# Designing a nanobody against a Comamonas YcxB family protein

The target is a YcxB family protein from Comamonas, and the sequence used here may represent just one domain of it. The site is a surface of strands and neighbouring helices, mixing aromatic and aliphatic side chains with polar and charged ones.

Target sequence: MSQARMTALSYQITEAQFIAAQRLHVSFKSPAQKLLRLMTCALSLFIIASSLYKGPYWFALAGLLGLIYPWITWTLTQLPQLLDTYRNTPALHEQFHAELRDGQLLTGPDSEGRLPWDHIIAWAEDEHSLLLYLQPQYFLIFPKEAAPGSQFITPLREQLIKNSIQKRC

Starting nanobody sequence: QVKLEESGGGLVQAGGSLRLSCAASGSTSGIILMGWFRQAPGKEREFVADIMILTGRLYYADSVKGRFTIYRDNYKNTVYLQMNSLKPEDTAVYYCNAWIRYSTGQYWGQGTQVTVSS

Numbering runs sequentially along each chain and follows no antibody scheme. In the starting model, the binder's CDR1 and CDR2 loops sit around target His119, Leu134, Gln135 and Tyr138. CDR3 pairs with the target strand bearing Phe139 and Ile141, while framework residues cover target Glu112 to Pro116.

All structures, and all gains or losses of binding, are computed rather than measured. Each variant is built on and compared with the parent sequence, meaning the best design so far.

## 1. Positions 31 and 105

The first variant changes isoleucine 31 to valine in CDR1 and glycine 105 to arginine in CDR3. Ile31 has no persistent contact with the target, and Gly105 only grazes target Phe96.

Predicted binding is improved, and both changes are carried forward. Arg105 lies against target Phe96 and forms a salt bridge with target Glu94, while Val31 stays out of contact. The arginine, with its aliphatic stem and charged tip, is the likelier contributor, though it is not tested alone.

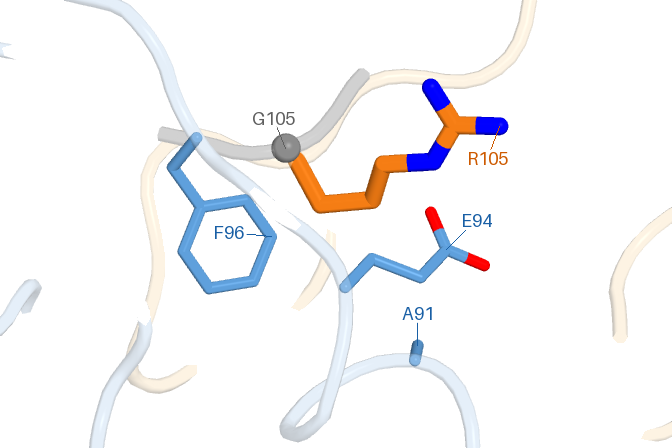
Glycine 105 to arginine near target Ala91, Glu94 and Phe96, with the old residue gray, the new one orange and the target's residues blue. Dashes in these pictures mark polar contacts in a single prediction; a bond that most other predictions lack is treated as absent in the text.

## 2. Positions 55 and 59

In CDR2, threonine 55 to arginine is combined with tyrosine 59 to alanine. Thr55 brushes target Gln135, and Tyr59 rests on target Asp118 and His119.

This variant is expected to be a weaker binder and is set aside. It cannot be placed reliably on the target, so its contacts are unknown. Losing the ring probably leaves those helical residues less covered, but the bulky arginine could also interfere.

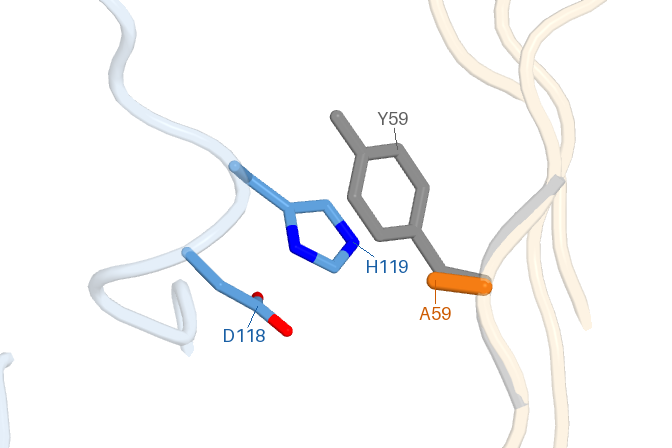
Tyrosine 59 to alanine, laid onto the parent's pose beside target Asp118 and His119.

## 3. Positions 101 and 102

Here CDR3 takes arginine 101 to lysine and tyrosine 102 to glycine. Arg101 leans on target Tyr138. Tyr102 nestles among target Phe18, Leu92, Phe139 and Ile141, and its backbone hydrogen-bonds to those of Phe139 and Ile141.

Predicted binding is greatly reduced, and the parent sequence stands. No dependable pose emerges. Lysine preserves the charge, so suspicion falls mainly on glycine, which removes a well-packed ring and may loosen the backbone pairing.

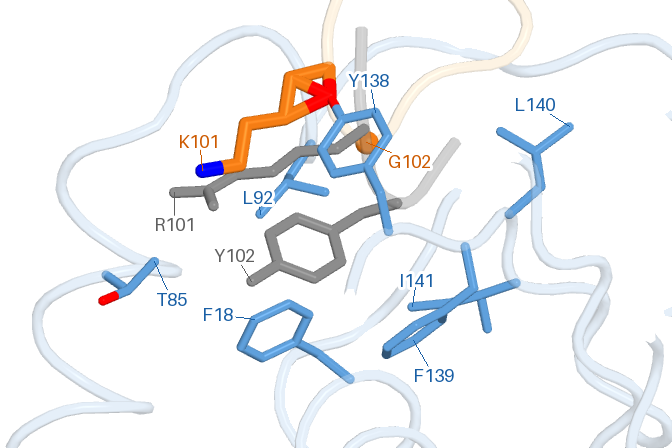
Arginine 101 to lysine and tyrosine 102 to glycine, with target residues including Phe18, Leu92, Tyr138, Phe139 and Ile141.

## 4. Positions 53 and 100

The changes are isoleucine 53 to glutamate in CDR2 and isoleucine 100 to leucine in CDR3. The isoleucines make only glancing contact, with target Gln135 and Leu140 respectively.

Predicted binding is essentially unchanged, and neither change is kept. Glu53 finds no lasting partner, and Leu100 skims target Tyr138. Nearby, binder Leu54 shifts from target Tyr138 to Gln135. Binder Tyr102 gives up target Phe18 and its backbone pairing with Phe139, gaining contact with target Thr89 and a backbone hydrogen bond to Tyr138. These exchanges may roughly cancel.

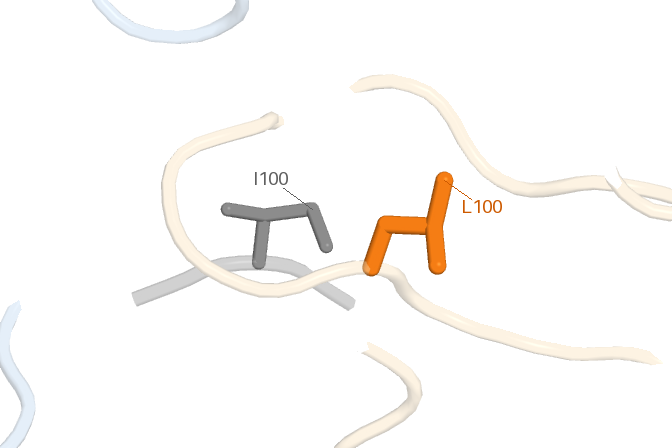
Isoleucine 100 to leucine, with no target residue near enough to draw.

## 5. Positions 53 and 99

Isoleucine 53 to tyrosine comes with tryptophan 99 to valine in CDR3. Ile53 just reaches target Gln135, whereas Trp99 lies across target Thr107 and Leu115.

The variant is far inferior by the score and is dropped. Its position on the target is uncertain. The short, β-branched valine may fit poorly against these strand residues, or the new tyrosine may disturb CDR2.

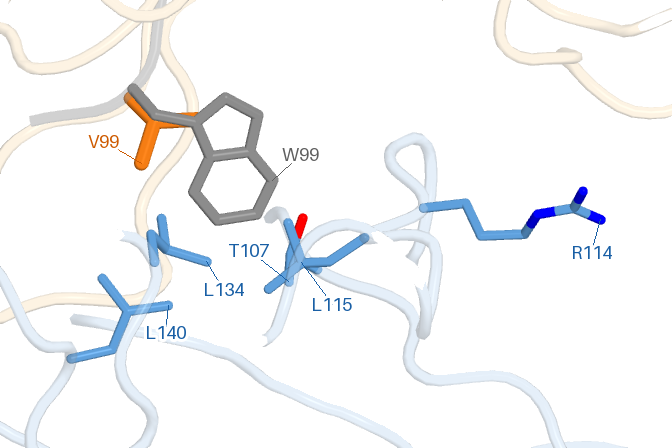
Tryptophan 99 to valine among target Thr107, Arg114, Leu115, Leu134 and Leu140.

## 6. Positions 32 and 59

This variant pairs isoleucine 32 to valine in CDR1 with tyrosine 59 to aspartate. Ile32 contacts target Leu134 and Tyr138, and Tyr59 covers target Asp118 and His119.

A much weaker binder is expected, so the parent sequence remains. The model settles on no trustworthy arrangement. Aspartate would remove the ring and bring a negative charge close to target Asp118, a plausible penalty, although the valine's share cannot be separated here.

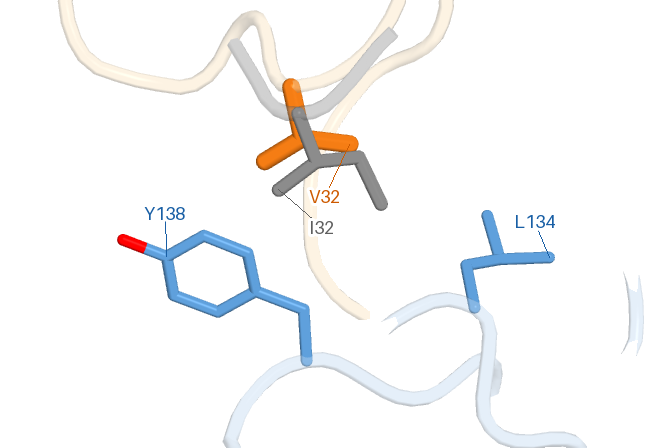
Isoleucine 32 to valine beside target Leu134 and Tyr138.

## 7. Position 99

The only change is tryptophan 99 to leucine, replacing the indole that sits on target Thr107 and Leu115.

Predicted binding is improved, and Leu99 enters the parent sequence. It makes only light contact with target Leu115, Leu134 and Leu140, so added packing does not explain the gain. Perhaps a medium-sized side chain suits this hydrophobic patch, crowding it less than tryptophan while reaching further than valine.

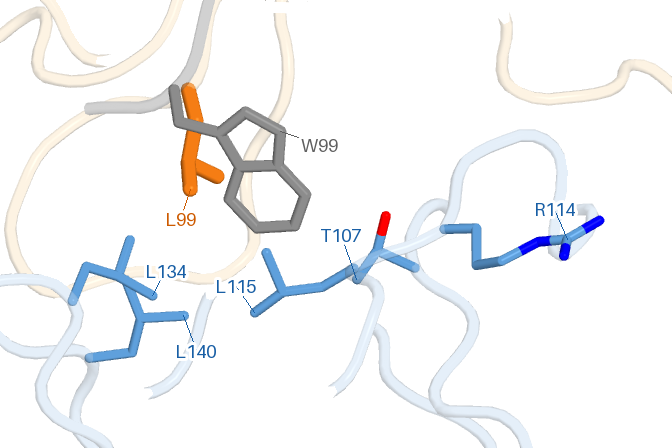
Tryptophan 99 to leucine among target Thr107, Arg114, Leu115, Leu134 and Leu140.

## 8. Positions 55 and 103

Threonine 55 to serine removes a methyl group in CDR2, and serine 103 to threonine adds one in CDR3. In the current parent, Thr55 presses on target Gln135 and Ser103 on target Phe96.

The pair is superior by the score, and both are retained. Thr103 touches target Leu92 as well as Phe96, while Ser55 eases away from target Gln135. The added methyl plausibly fills some hydrophobic space, but either change could contribute.

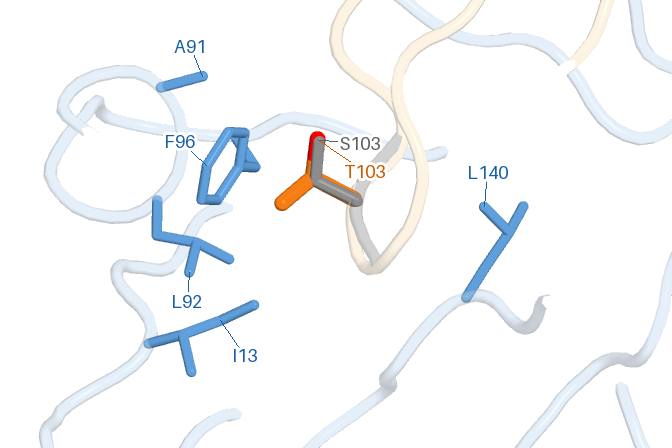
Serine 103 to threonine near target Ile13, Ala91, Leu92, Phe96 and Leu140.

## 9. Positions 59 and 106

Next come tyrosine 59 to valine and, in CDR3, glutamine 106 to alanine. Tyr59 lies over target Asp118 and His119, and Gln106 hydrogen-bonds to target Thr107.

Predicted binding is sharply reduced, and the variant is discarded. Val59 touches target Pro116 and His119 but misses Asp118, and Ala106 loses touch with the target. Binder Phe47 gains contact with target Arg114, apparently too little to offset the missing ring and hydrogen bond.

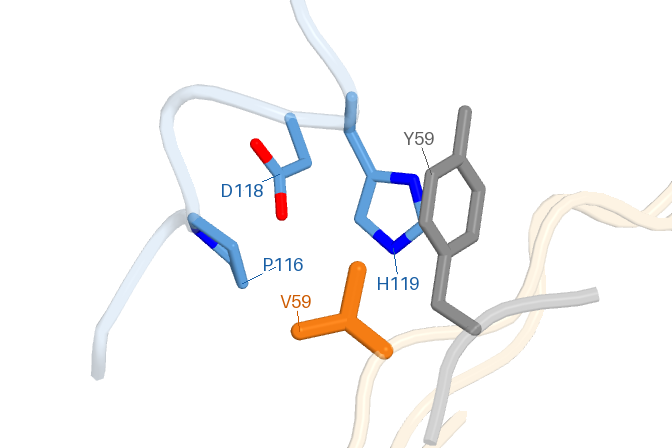
Tyrosine 59 to valine beside target Pro116, Asp118 and His119.

## 10. Positions 32 and 102

Isoleucine 32 to serine accompanies tyrosine 102 to aspartate. Ile32 meets target Leu134 and Tyr138. Tyr102 occupies its hydrophobic pocket, pairs with the target strand and, in this parent, also hydrogen-bonds to target Gln22.

The result is far inferior by the score and is not kept. No convincing complex is modelled. Both changes put small polar groups against greasy surfaces, and burying the aspartate's charge is likely to be especially costly.

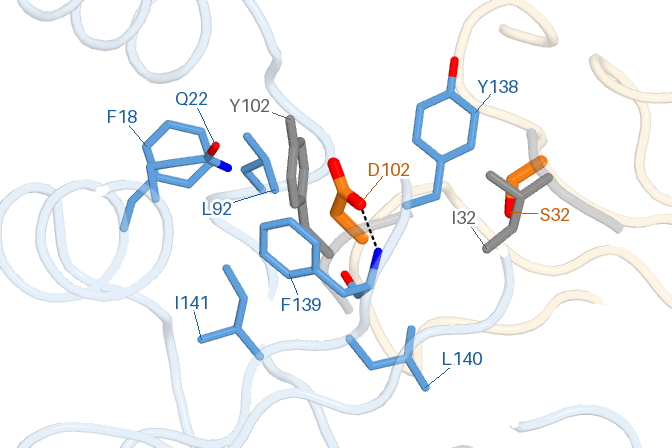
Tyrosine 102 to aspartate and isoleucine 32 to serine, with target residues including Phe18, Gln22, Leu92, Tyr138 and Phe139.

## 11. Positions 101 and 102

This variant changes arginine 101 to glutamine and tyrosine 102 to phenylalanine. Arg101 lies along target Tyr138, and Tyr102 reaches target Gln22 from within its pocket.

Predicted binding is about the same, and the parent sequence is left as it is. Phe102 preserves the packing and backbone pairing but lacks the bond to target Gln22. Gln101 stays on target Tyr138 and hydrogen-bonds to the backbone of target Gln137. The ring at 102 thus seems to matter more than its hydroxyl, though the glutamine could be masking a loss.

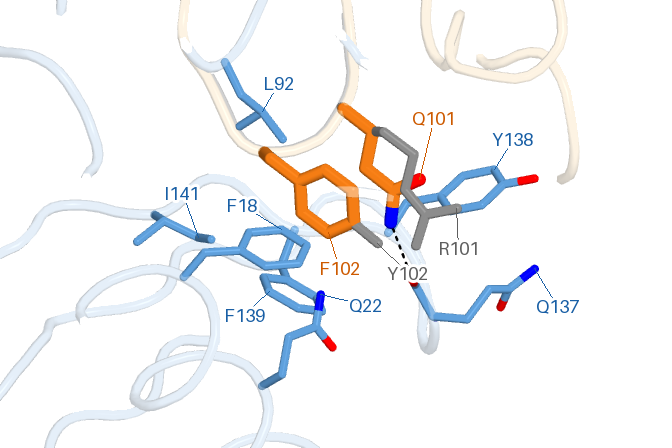
Arginine 101 to glutamine and tyrosine 102 to phenylalanine, with target residues including Phe18, Gln22, Gln137 and Tyr138.

## 12. Positions 50 and 54

CDR2 receives aspartate 50 to tyrosine and leucine 54 to histidine. Asp50 touches and hydrogen-bonds to target His119, and Leu54 rests against target Tyr138.

Predicted binding is reduced, so neither is adopted. Both new rings touch the same partners, but the hydrogen bond disappears and binder Leu33 loses contact with target His119. A small acceptor probably suits that histidine better than a bulky ring does, although His54 may share the blame.

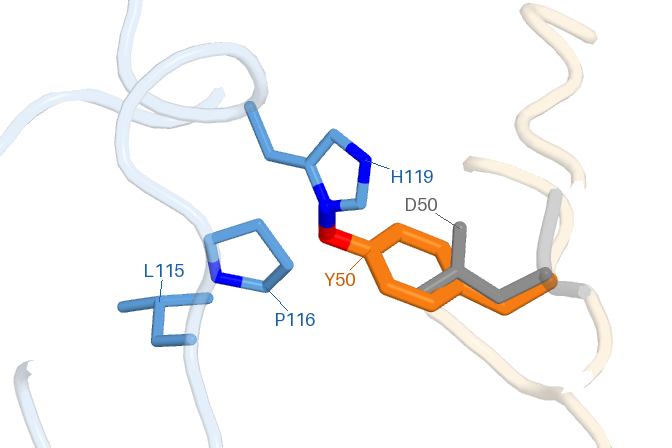
Aspartate 50 to tyrosine near target Leu115, Pro116 and His119.

## 13. Position 33

Leucine 33 to lysine alters a CDR1 side chain that sits against target His119.

The variant is expected to be a much weaker binder and is rejected. Lys33 still reaches the histidine, while binder Met52 parts from target Leu134. Such a modest shift hardly explains the size of the drop, which may reflect the cost of partly burying a positive charge.

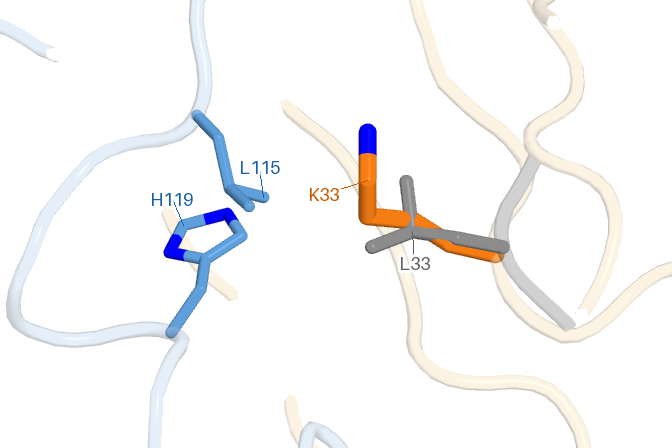
Leucine 33 to lysine beside target Leu115 and His119.

## 14. Position 33

Leucine 33 to tryptophan replaces the same neighbour of target His119.

A stronger binder is expected, and this becomes the parent sequence. Trp33 spans target Leu115 and His119. The backbones of binder Ile32 and Leu54 gain hydrogen bonds to target Gln135, against which Leu54 now also packs. The broad, uncharged ring seems to fill the space and help seat both loops. Binder Met52 again loses target Leu134, so that loss is unlikely to explain the lysine result.

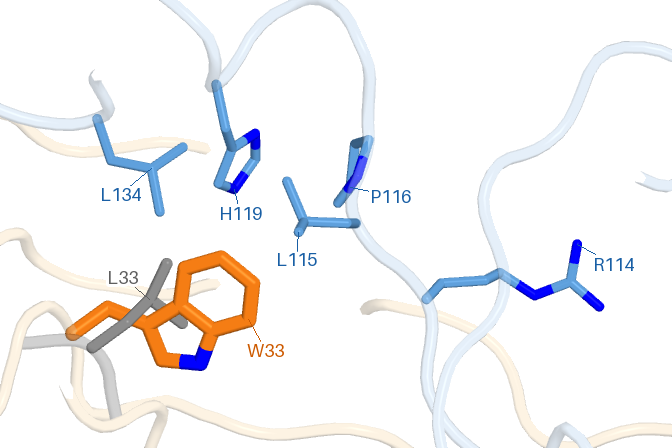
Leucine 33 to tryptophan among target Arg114, Leu115, Pro116, His119 and Leu134.

## 15. Position 101

Arginine 101 to tyrosine is made alone, at the CDR3 contact with target Tyr138.

By the score it is far inferior, and arginine stays. Tyr101 keeps that contact, but binder Ile32 and Leu54 lose their backbone hydrogen bonds to target Gln135, and Leu54 no longer packs there. A rigid ring may be pushing the neighbouring loops out of place.

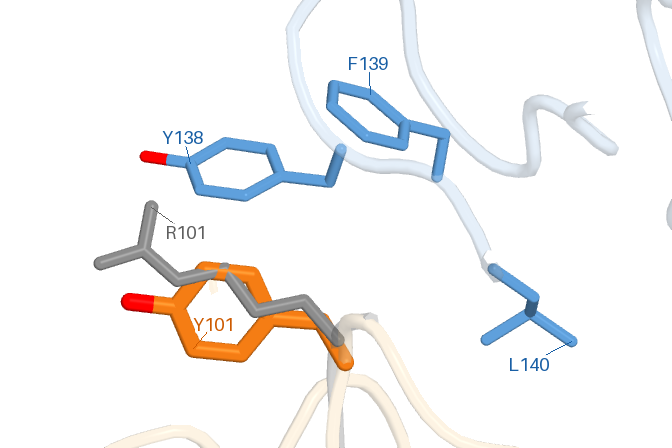
Arginine 101 to tyrosine beside target Tyr138, Phe139 and Leu140.

## 16. Positions 32 and 59

Isoleucine 32 to valine returns, now with tyrosine 59 to phenylalanine. Ile32 touches target Leu134 and Tyr138 and bonds through its backbone to target Gln135, while Tyr59 covers target Asp118 and His119.

Predicted binding is effectively unchanged, and the parent sequence is retained. All those contacts survive, and binder Trp33 also reaches target Leu134. The hydroxyl at 59 looks dispensable, and the tolerance of Val32 points to aspartate as the main problem in variant 6.

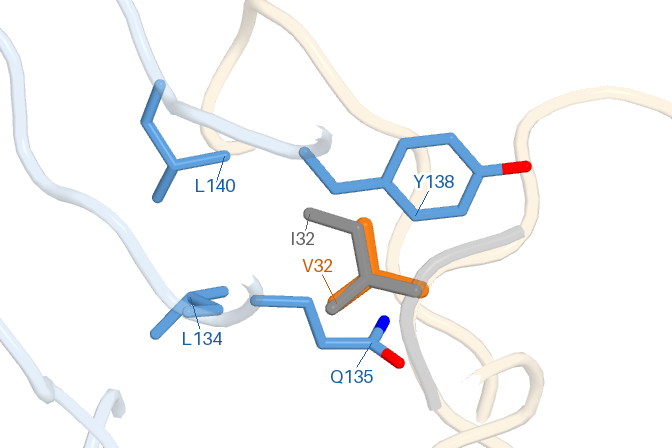
Isoleucine 32 to valine near target Leu134, Gln135, Tyr138 and Leu140.

## 17. Position 101

Arginine 101 to leucine swaps the charged side chain lying on target Tyr138 for an aliphatic one.

Predicted binding is reduced, and the change is not taken up. Leu101 still meets target Tyr138. Binder Trp33 and Leu99 gain packing against target Leu134 and Leu140 respectively, while binder Leu54 loses its packing against target Gln135. The contacts give no clear explanation, but the position seems to prefer a flexible side chain with a polar tip.

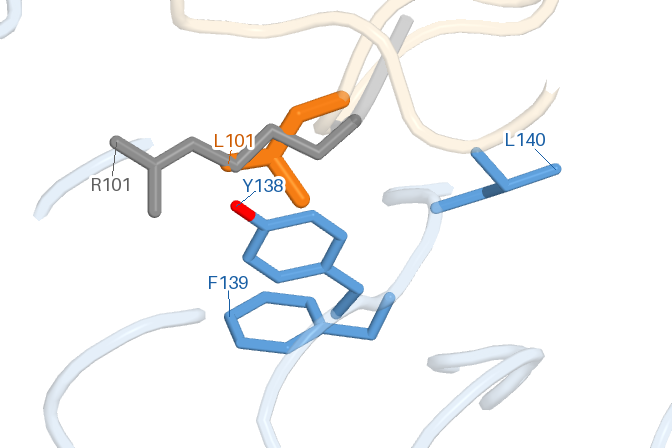
Arginine 101 to leucine beside target Tyr138, Phe139 and Leu140.

## The final design and what the target wants

The best design is variant 14, whose predicted binding is greatly improved over the start. It carries isoleucine 31 to valine, leucine 33 to tryptophan, threonine 55 to serine, tryptophan 99 to leucine, serine 103 to threonine and glycine 105 to arginine. Its interface is modelled with confidence.

Final sequence: QVKLEESGGGLVQAGGSLRLSCAASGSTSGVIWMGWFRQAPGKEREFVADIMILSGRLYYADSVKGRFTIYRDNYKNTVYLQMNSLKPEDTAVYYCNALIRYTTRQYWGQGTQVTVSS

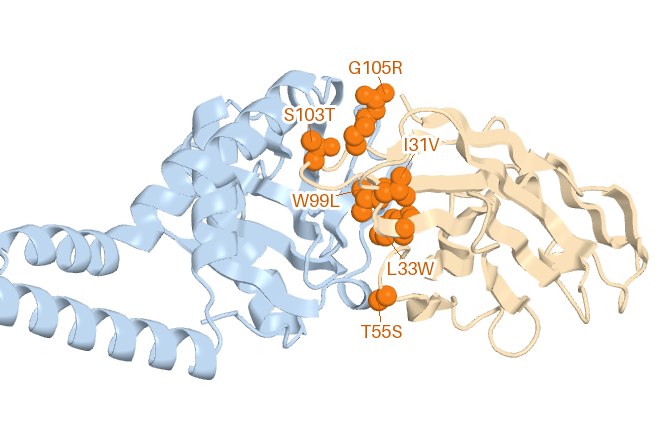
The final complex, with the target pale blue, the binder pale orange and side chains that differ from the start as orange spheres.

The predictions favor a CDR3 that pairs with the target strand and sets tyrosine or phenylalanine at 102 among target Phe18, Leu92, Phe139 and Ile141. Beside it, they favor leucine at 99 and arginine, or possibly glutamine, at 101. Paired changes also support Thr103 against target Leu92 and Phe96, Arg105 opposite target Glu94, and Gln106 bonded to target Thr107.

Around target His119, the favored binder residues are tryptophan at 33, aspartate at 50 and an aromatic ring at 59. Isoleucine or valine at 32 and leucine at 54 cover target Tyr138 while their backbones engage target Gln135. The final model also has framework Phe37 and Glu44 holding target Arg114, though no variant tests them.

The predictions disfavor lysine at 33 and tyrosine or leucine at 101. With less certainty, because the changes come in pairs, they also argue against removing the rings at 59 and 102, placing aspartate at either, or using serine at 32, tyrosine at 50 or valine at 99.